How does a small protein hold on to a surface that is part charged and part greasy? Our target, a guanylate cyclase from Alphaproteobacteria, presents acidic side chains on its helices, beside a loop rich in small residues. A binder has to displace water from this surface, and any polar group it covers needs something in return.

Here is the target sequence: MKGLIFTELLAMADEAVGEDRVDHVISGCPLSGGGAYSAVGNYPSSDLIALVQGFSGETGLSVADLQKAFGHWMLKYFSSSYTHFFITKRTAFELLESVEEEIHVEVKKLHQDVDLPTFESTFPSPGVMVLTYRSRRGLVDFCEGLIEATLDHYGEKGTITRDVRQLENLTVADFTITLEAVK

And here is our starting design, a helical minibinder of 70 residues: SVEARTLALFYKLENVEDLSDDEMQFLFDVYQGRMKPKDRNAFRAGKLTKRKFYMVMGKFADEVIEALLY

A model of the two together, with the target as the first chain:
Amino acid sequence: MKGLIFTELLAMADEAVGEDRVDHVISGCPLSGGGAYSAVGNYPSSDLIALVQGFSGETGLSVADLQKAFGHWMLKYFSSSYTHFFITKRTAFELLESVEEEIHVEVKKLHQDVDLPTFESTFPSPGVMVLTYRSRRGLVDFCEGLIEATLDHYGEKGTITRDVRQLENLTVADFTITLEAVK
Amino acid sequence: SVEARTLALFYKLENVEDLSDDEMQFLFDVYQGRMKPKDRNAFRAGKLTKRKFYMVMGKFADEVIEALLY
């Protein structure tokens, strides 16, 4: 897992609870490198799981709520660091549809070892998108947080429902995104 | 040269290798002008944690390594 994920998670945590409490949580986690991450390194995904569980214990927030909060944080990071992908799209659906073919292609060019989820999109009716998420990591709440934050970025409101299933070592989630009628 | 040593230390970060105190001091000497005043002052006071140092220098390493790929 790319070190950027860890540096951004810890940056979010530093802002929310302060560096001293973050260092306390890190000291209690079984981390491969003692919690000193650089954006350019690669680290085991078990470190992410351990950190999120540690922050859940420290804050009293659920793992799911923390993953959604991190999804919102990461969308802010992506929209500021990869602004071109966001300003060339007019709607959240256009952005979400582009993830597999445009955004993941560019991320893979820069970071060839990145294990990215796959996405498939369909549009059963106007204002409704079905986004199918497939990943070995099963970060469904993080993905939902990214979708929520994408709607917020484009000033859109809607409901998100999901149908999650496990296929051996693969998590599959169908996100149904229904836009509200806008004024 | 300074550029060659800097790049070598950035590749150590990419390979998840720990930097020595001397290696951290070298990167600080090169990049202190681009650091936030708070972090620069904390490093000089011996109060900047390794975690925060790697977060700062990892961003610079990412910029340099990306530039070399293009």

All the structures and binding effects I describe come from computation rather than measurement. Each round makes one substitution in the binder and compares it with the baseline, the best design so far.

## Round 1: Met55Gln

The predicted effect of Met55Gln is much weaker engagement. This methionine, on binder helix 4, rests against the target's Thr7 and Ala11, and with glutamine no reliable binding arrangement emerges. The side chains are similar in length, so the likely cost is burying a polar amide.

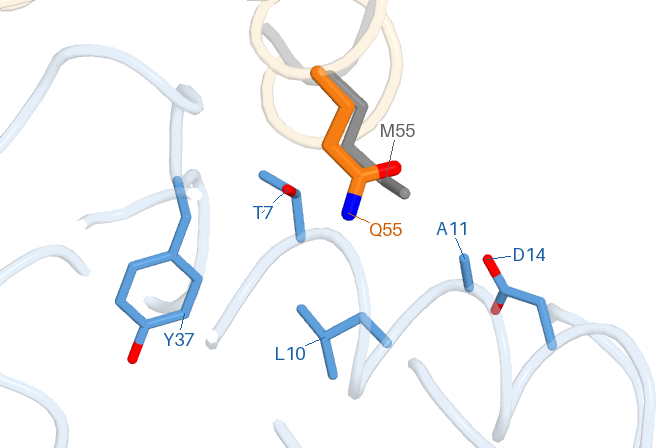
Met55Gln laid onto the baseline pose, with the old side chain gray, the new one orange, and target residues including Thr7, Leu10 and Ala11 blue. These views use one predicted model apiece and draw its polar contacts as dashes; the description keeps to bonds found in a majority of the models.

## Round 2: Glu14Arg

I expect Glu14Arg to weaken binding. The glutamate, on binder helix 1, lies against the target's Val40, while the arginine variant cannot be placed with confidence. No salt bridge is lost at this position, so the contacts leave the cause open.

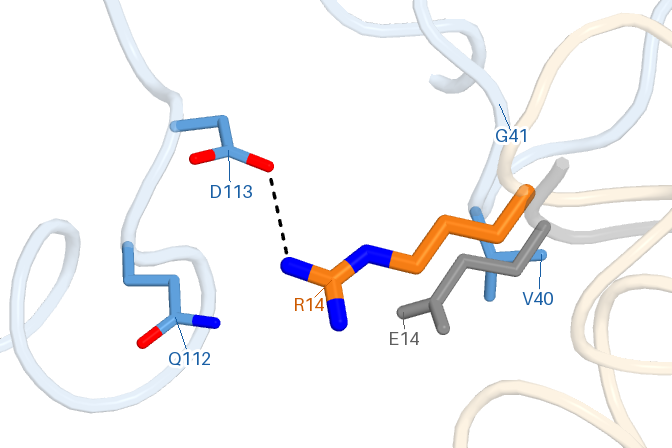
Glu14Arg near target residues Val40, Gly41, Gln112 and Asp113.

## Round 3: Asp62Glu

Computationally, the binder carrying Asp62Glu binds about as well as the baseline. Either acid reaches from helix 4 to the target's Val40, so extra length alone seems to offer little. We keep the starting design.

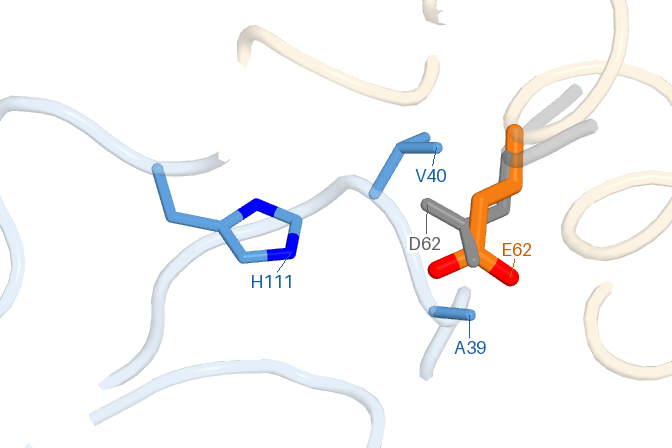
Asp62Glu with target residues Ala39, Val40 and His111.

## Round 4: Leu69Asn

With Leu69Asn, predicted binding rises. The leucine, at the end of helix 4, only grazes the target's Leu110, and the asparagine makes no consistent contact at this stage. The contacts don't explain the gain, but Asn69 joins the baseline.

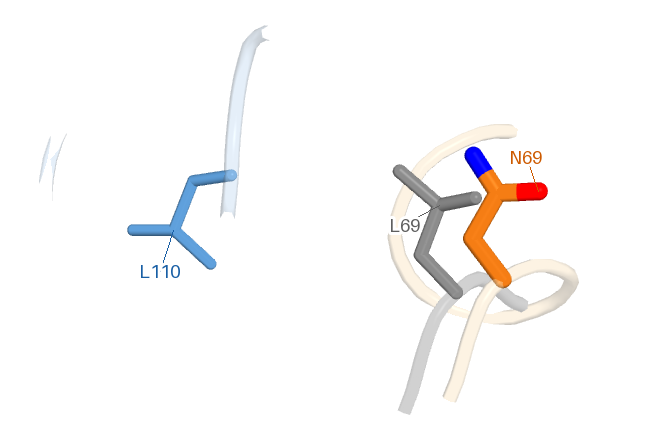
Leu69Asn beside the target's Leu110.

## Round 5: Phe10Val

Phe10Val sharply reduces modelled engagement. The phenylalanine on helix 1 hardly reaches the target's Val40, yet valine leaves the complex poorly defined. Perhaps the large ring supports the binder's own fold.

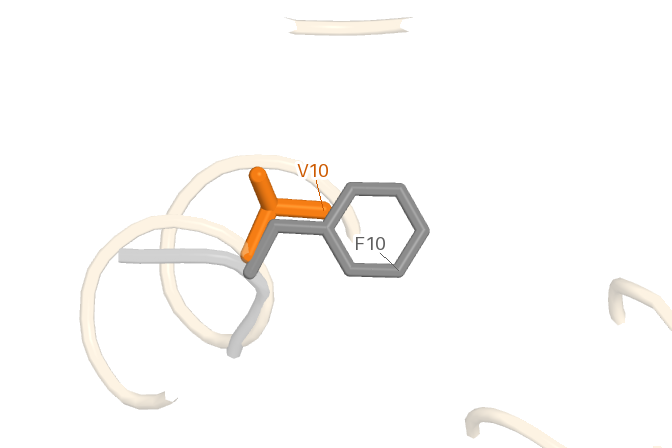
Phe10Val, with no target residue close enough to be drawn.

## Round 6: Leu13Thr

The prediction is that Leu13Thr greatly weakens binding. Leucine extends from helix 1 onto Ser38 in the target's loop, and the threonine variant finds no convincing fit. A shorter, more polar side chain probably cannot reproduce that packing.

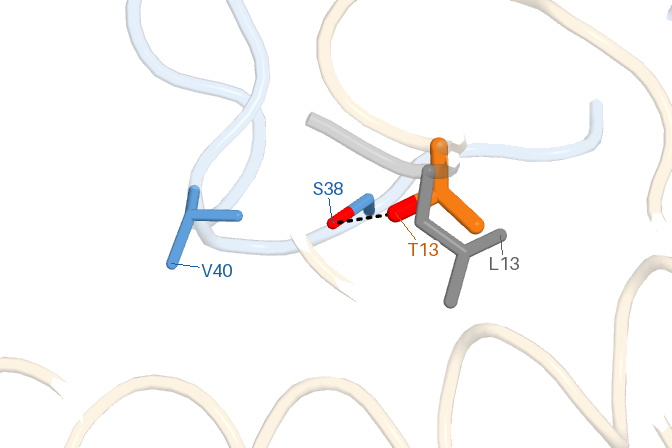
Leu13Thr beside the target's Ser38 and Val40.

## Round 7: Lys52Tyr

In the calculation, Lys52Tyr compares very unfavorably with the baseline. This helix 4 lysine forms salt bridges with the target's Asp14 and Glu19. With tyrosine the binder's placement becomes uncertain, presumably because a neutral ring cannot balance those acids.

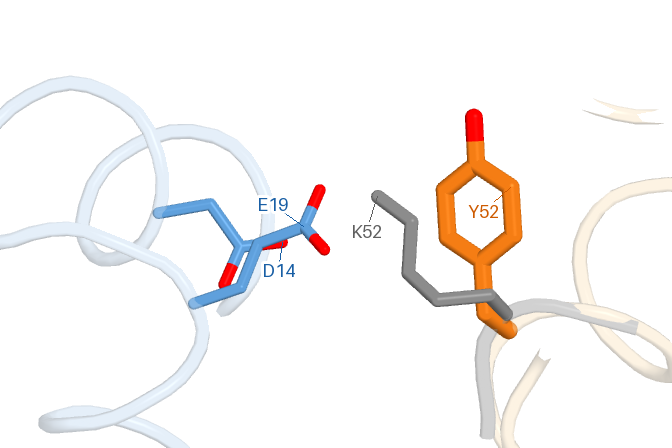
Lys52Tyr laid onto the baseline pose, with the target's Asp14 and Glu19.

## Round 8: Leu13Phe

Given Leu13Phe, predicted binding drops steeply. Leucine's contact with the target's Ser38 gives way to an unresolved complex. Phenylalanine is also hydrophobic, which suggests that shape matters here as well as greasiness.

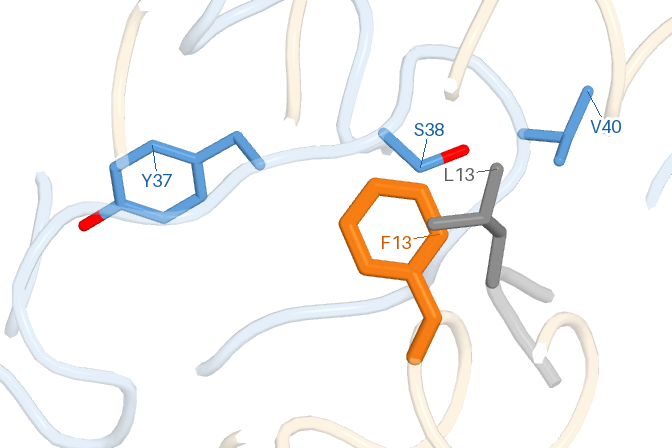
Leu13Phe near target residues Tyr37, Ser38 and Val40.

## Round 9: Leu13Gly

The computed effect of Leu13Gly is a large loss of engagement. Glycine has no side chain to lay against the target's Ser38, and no dependable pose appears. Its flexibility may also loosen helix 1.

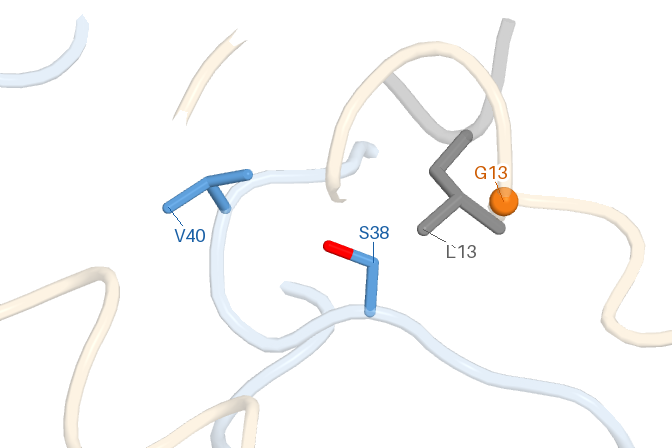
Leu13Gly with the target's Ser38 and Val40.

## Round 10: Gly58Ile

I expect Gly58Ile to weaken binding severely. At this glycine, helix 4 skims the target's Ser38, Ala39 and Val40. The isoleucine variant has no clear docking position, plausibly because a branched side chain blocks that close approach.

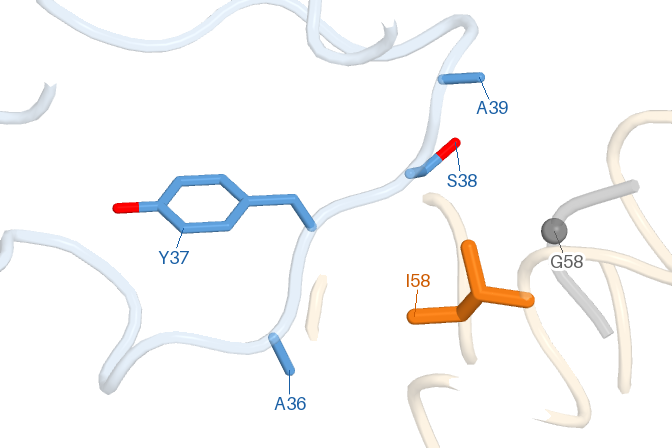
Gly58Ile facing target residues Ala36, Tyr37, Ser38 and Ala39.

## Round 11: Asp62Leu

Computationally, Asp62Leu binds more favorably than the baseline. Leucine keeps the contact with the target's Val40, and the binder's Met55 now also reaches the target's Leu10. Since a longer acid makes little difference here, the benefit probably comes from putting hydrocarbon beside the valine in place of a charge. We carry Leu62 forward.

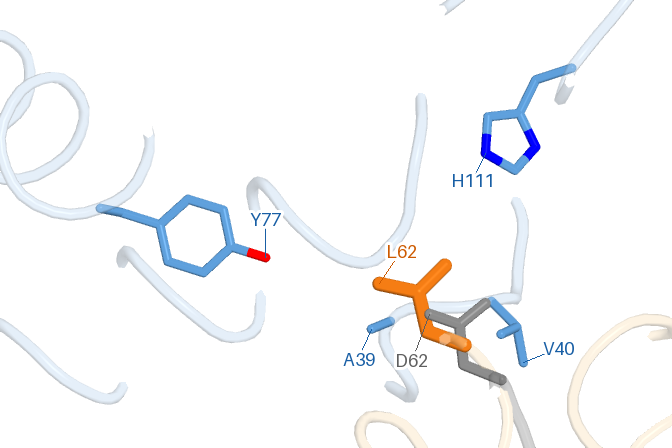
Asp62Leu among target residues Ala39, Val40, Tyr77 and His111.

## Round 12: Arg51His

With Arg51His, modelled binding falls a long way. From helix 4, arginine forms salt bridges with the target's Asp14 and Asp23 and leans on its Ile26. Histidine yields no trustworthy pose, likely because it is shorter and mostly uncharged.

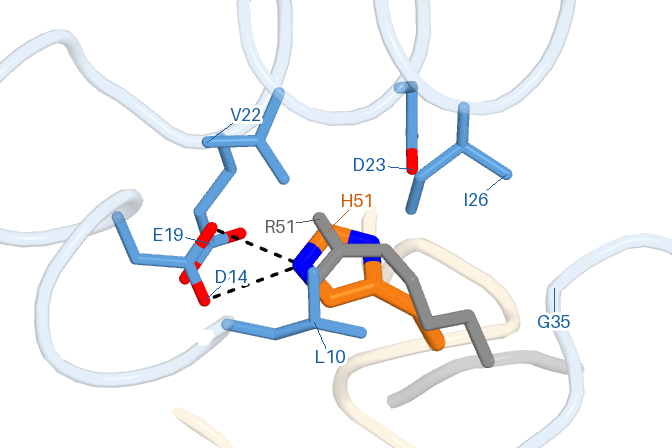
Arg51His with target residues including Asp14, Asp23 and Ile26.

## Round 13: Leu13Ser

Leu13Ser leaves predicted engagement far below the baseline. Where leucine covers the target's Ser38, serine gives no settled complex. Small, polar and aromatic replacements all fare badly, so this position appears to need leucine's particular fit.

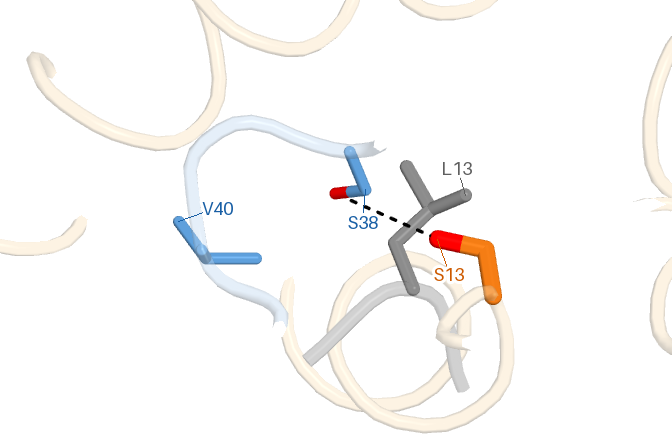
Leu13Ser next to the target's Ser38 and Val40.

## Round 14: Met55Asn

Met55Asn is expected to weaken binding. Methionine spans the target's Thr7, Leu10 and Ala11, while asparagine retains only Thr7, although the binder's Arg51 picks up the contact with Leu10. As with glutamine, an amide seems ill suited to this largely nonpolar patch.

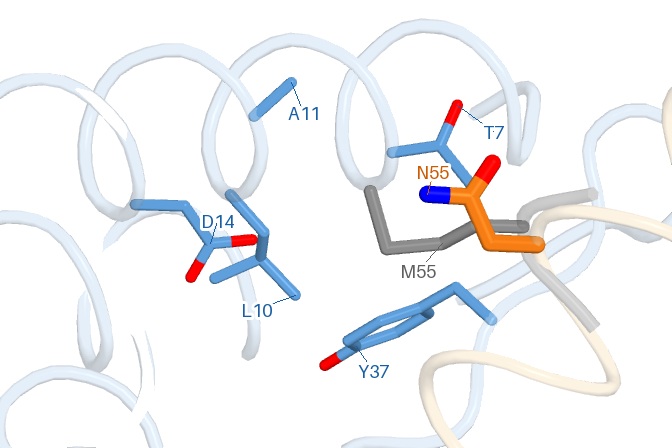
Met55Asn with target residues including Thr7, Leu10 and Ala11.

## Round 15: Tyr70Asn

In the calculation, Tyr70Asn compares favorably with the baseline. The binder's terminal tyrosine rests on the target's Leu110, whereas asparagine has no lasting partner, and the binder's Met55 loses touch with the target's Leu10. These losses don't account for the improvement. Asn70 enters the baseline.

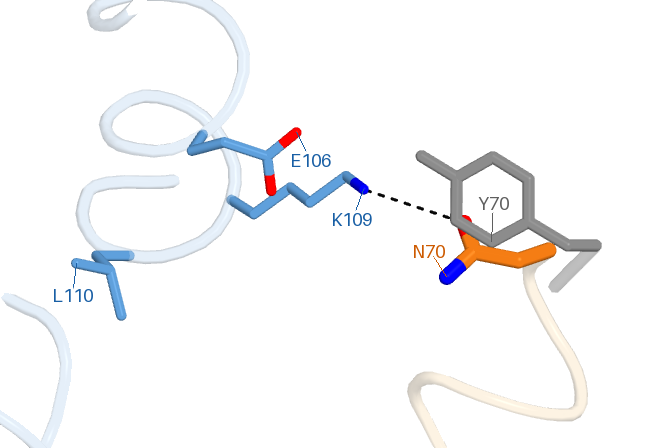
Tyr70Asn near target residues Glu106, Lys109 and Leu110.

## Round 16: Glu14Trp

Given Glu14Trp, predicted binding drops. Tryptophan touches the target's Val40, as glutamate does. Elsewhere, the binder's Glu66 gains contact with the target's Leu110, while the binder's Leu62 leaves the target's Ala39. The bulky ring may shift how the binder sits, and we keep Glu14.

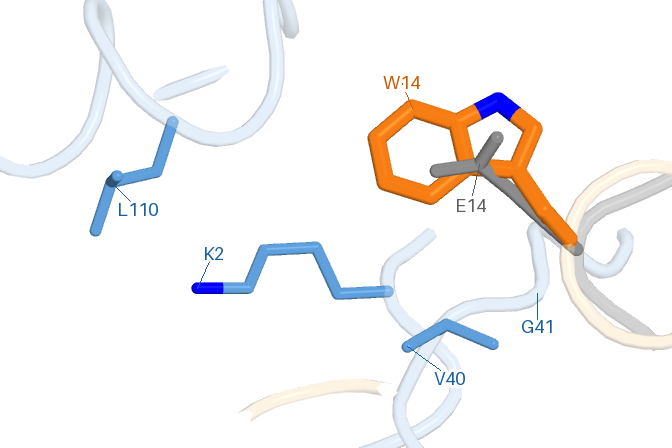
Glu14Trp with target residues Lys2, Val40, Gly41 and Leu110.

## Round 17: Lys59Tyr

The modelled effect of Lys59Tyr is improved engagement. This helix 4 lysine merely brushes the target's Glu8 and Ala39. Tyrosine nestles against the target's Leu4, Thr7 and Ala39 and hydrogen bonds to its Thr7 and Glu8, so the ring and its hydroxyl may both contribute.

The binder's Ile65 and Glu66 also gain contacts with the target's Val40 and Leu110, respectively, while the binder's Met55 lets go of the target's Ala11. We keep Tyr59.

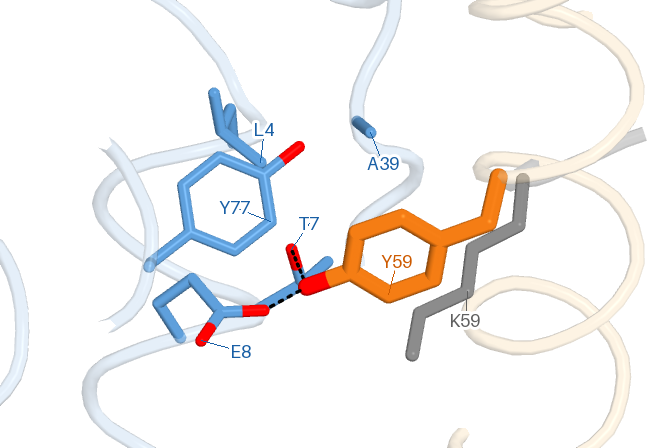
Lys59Tyr among target residues Leu4, Thr7, Glu8, Ala39 and Tyr77.

## What this target wants

The best design combines Lys59Tyr/Asp62Leu/Leu69Asn/Tyr70Asn. It is predicted to bind far better than the start, with a confidently modelled interface.

Here is its sequence: SVEARTLALFYKLENVEDLSDDEMQFLFDVYQGRMKPKDRNAFRAGKLTKRKFYMVMGYFALEVIEALNN

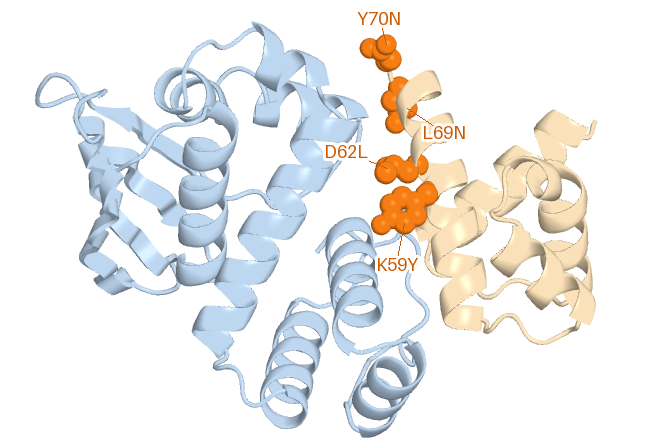
The final complex, with the target pale blue, the binder pale orange and the side chains of Lys59Tyr/Asp62Leu/Leu69Asn/Tyr70Asn as orange spheres.

The predictions favor a binder whose helix 4 matches the target patch by patch. Long, positive side chains, Arg51 and Lys52, answer the target's Asp14, Glu19 and Asp23. Nonpolar Met55 lies on the target's Thr7, Tyr59 combines packing with hydrogen bonds next door, and Leu62 covers the target's Ala39 and Val40. Gly58 appears to leave room for that loop.

On helix 1, they favor keeping Leu13 against the target's Ser38, along with Phe10 and Glu14. At the binder's tail they prefer asparagines to large hydrophobic residues, for less clear reasons, although in the final complex Asn69 does hydrogen bond to the backbone of the target's Leu110.

By the same predictions, we should avoid removing the positive charges at binder positions 51 and 52, putting an amide at 55, adding bulk at 14 or 58, shrinking the ring at 10, or changing the shape of the leucine at 13.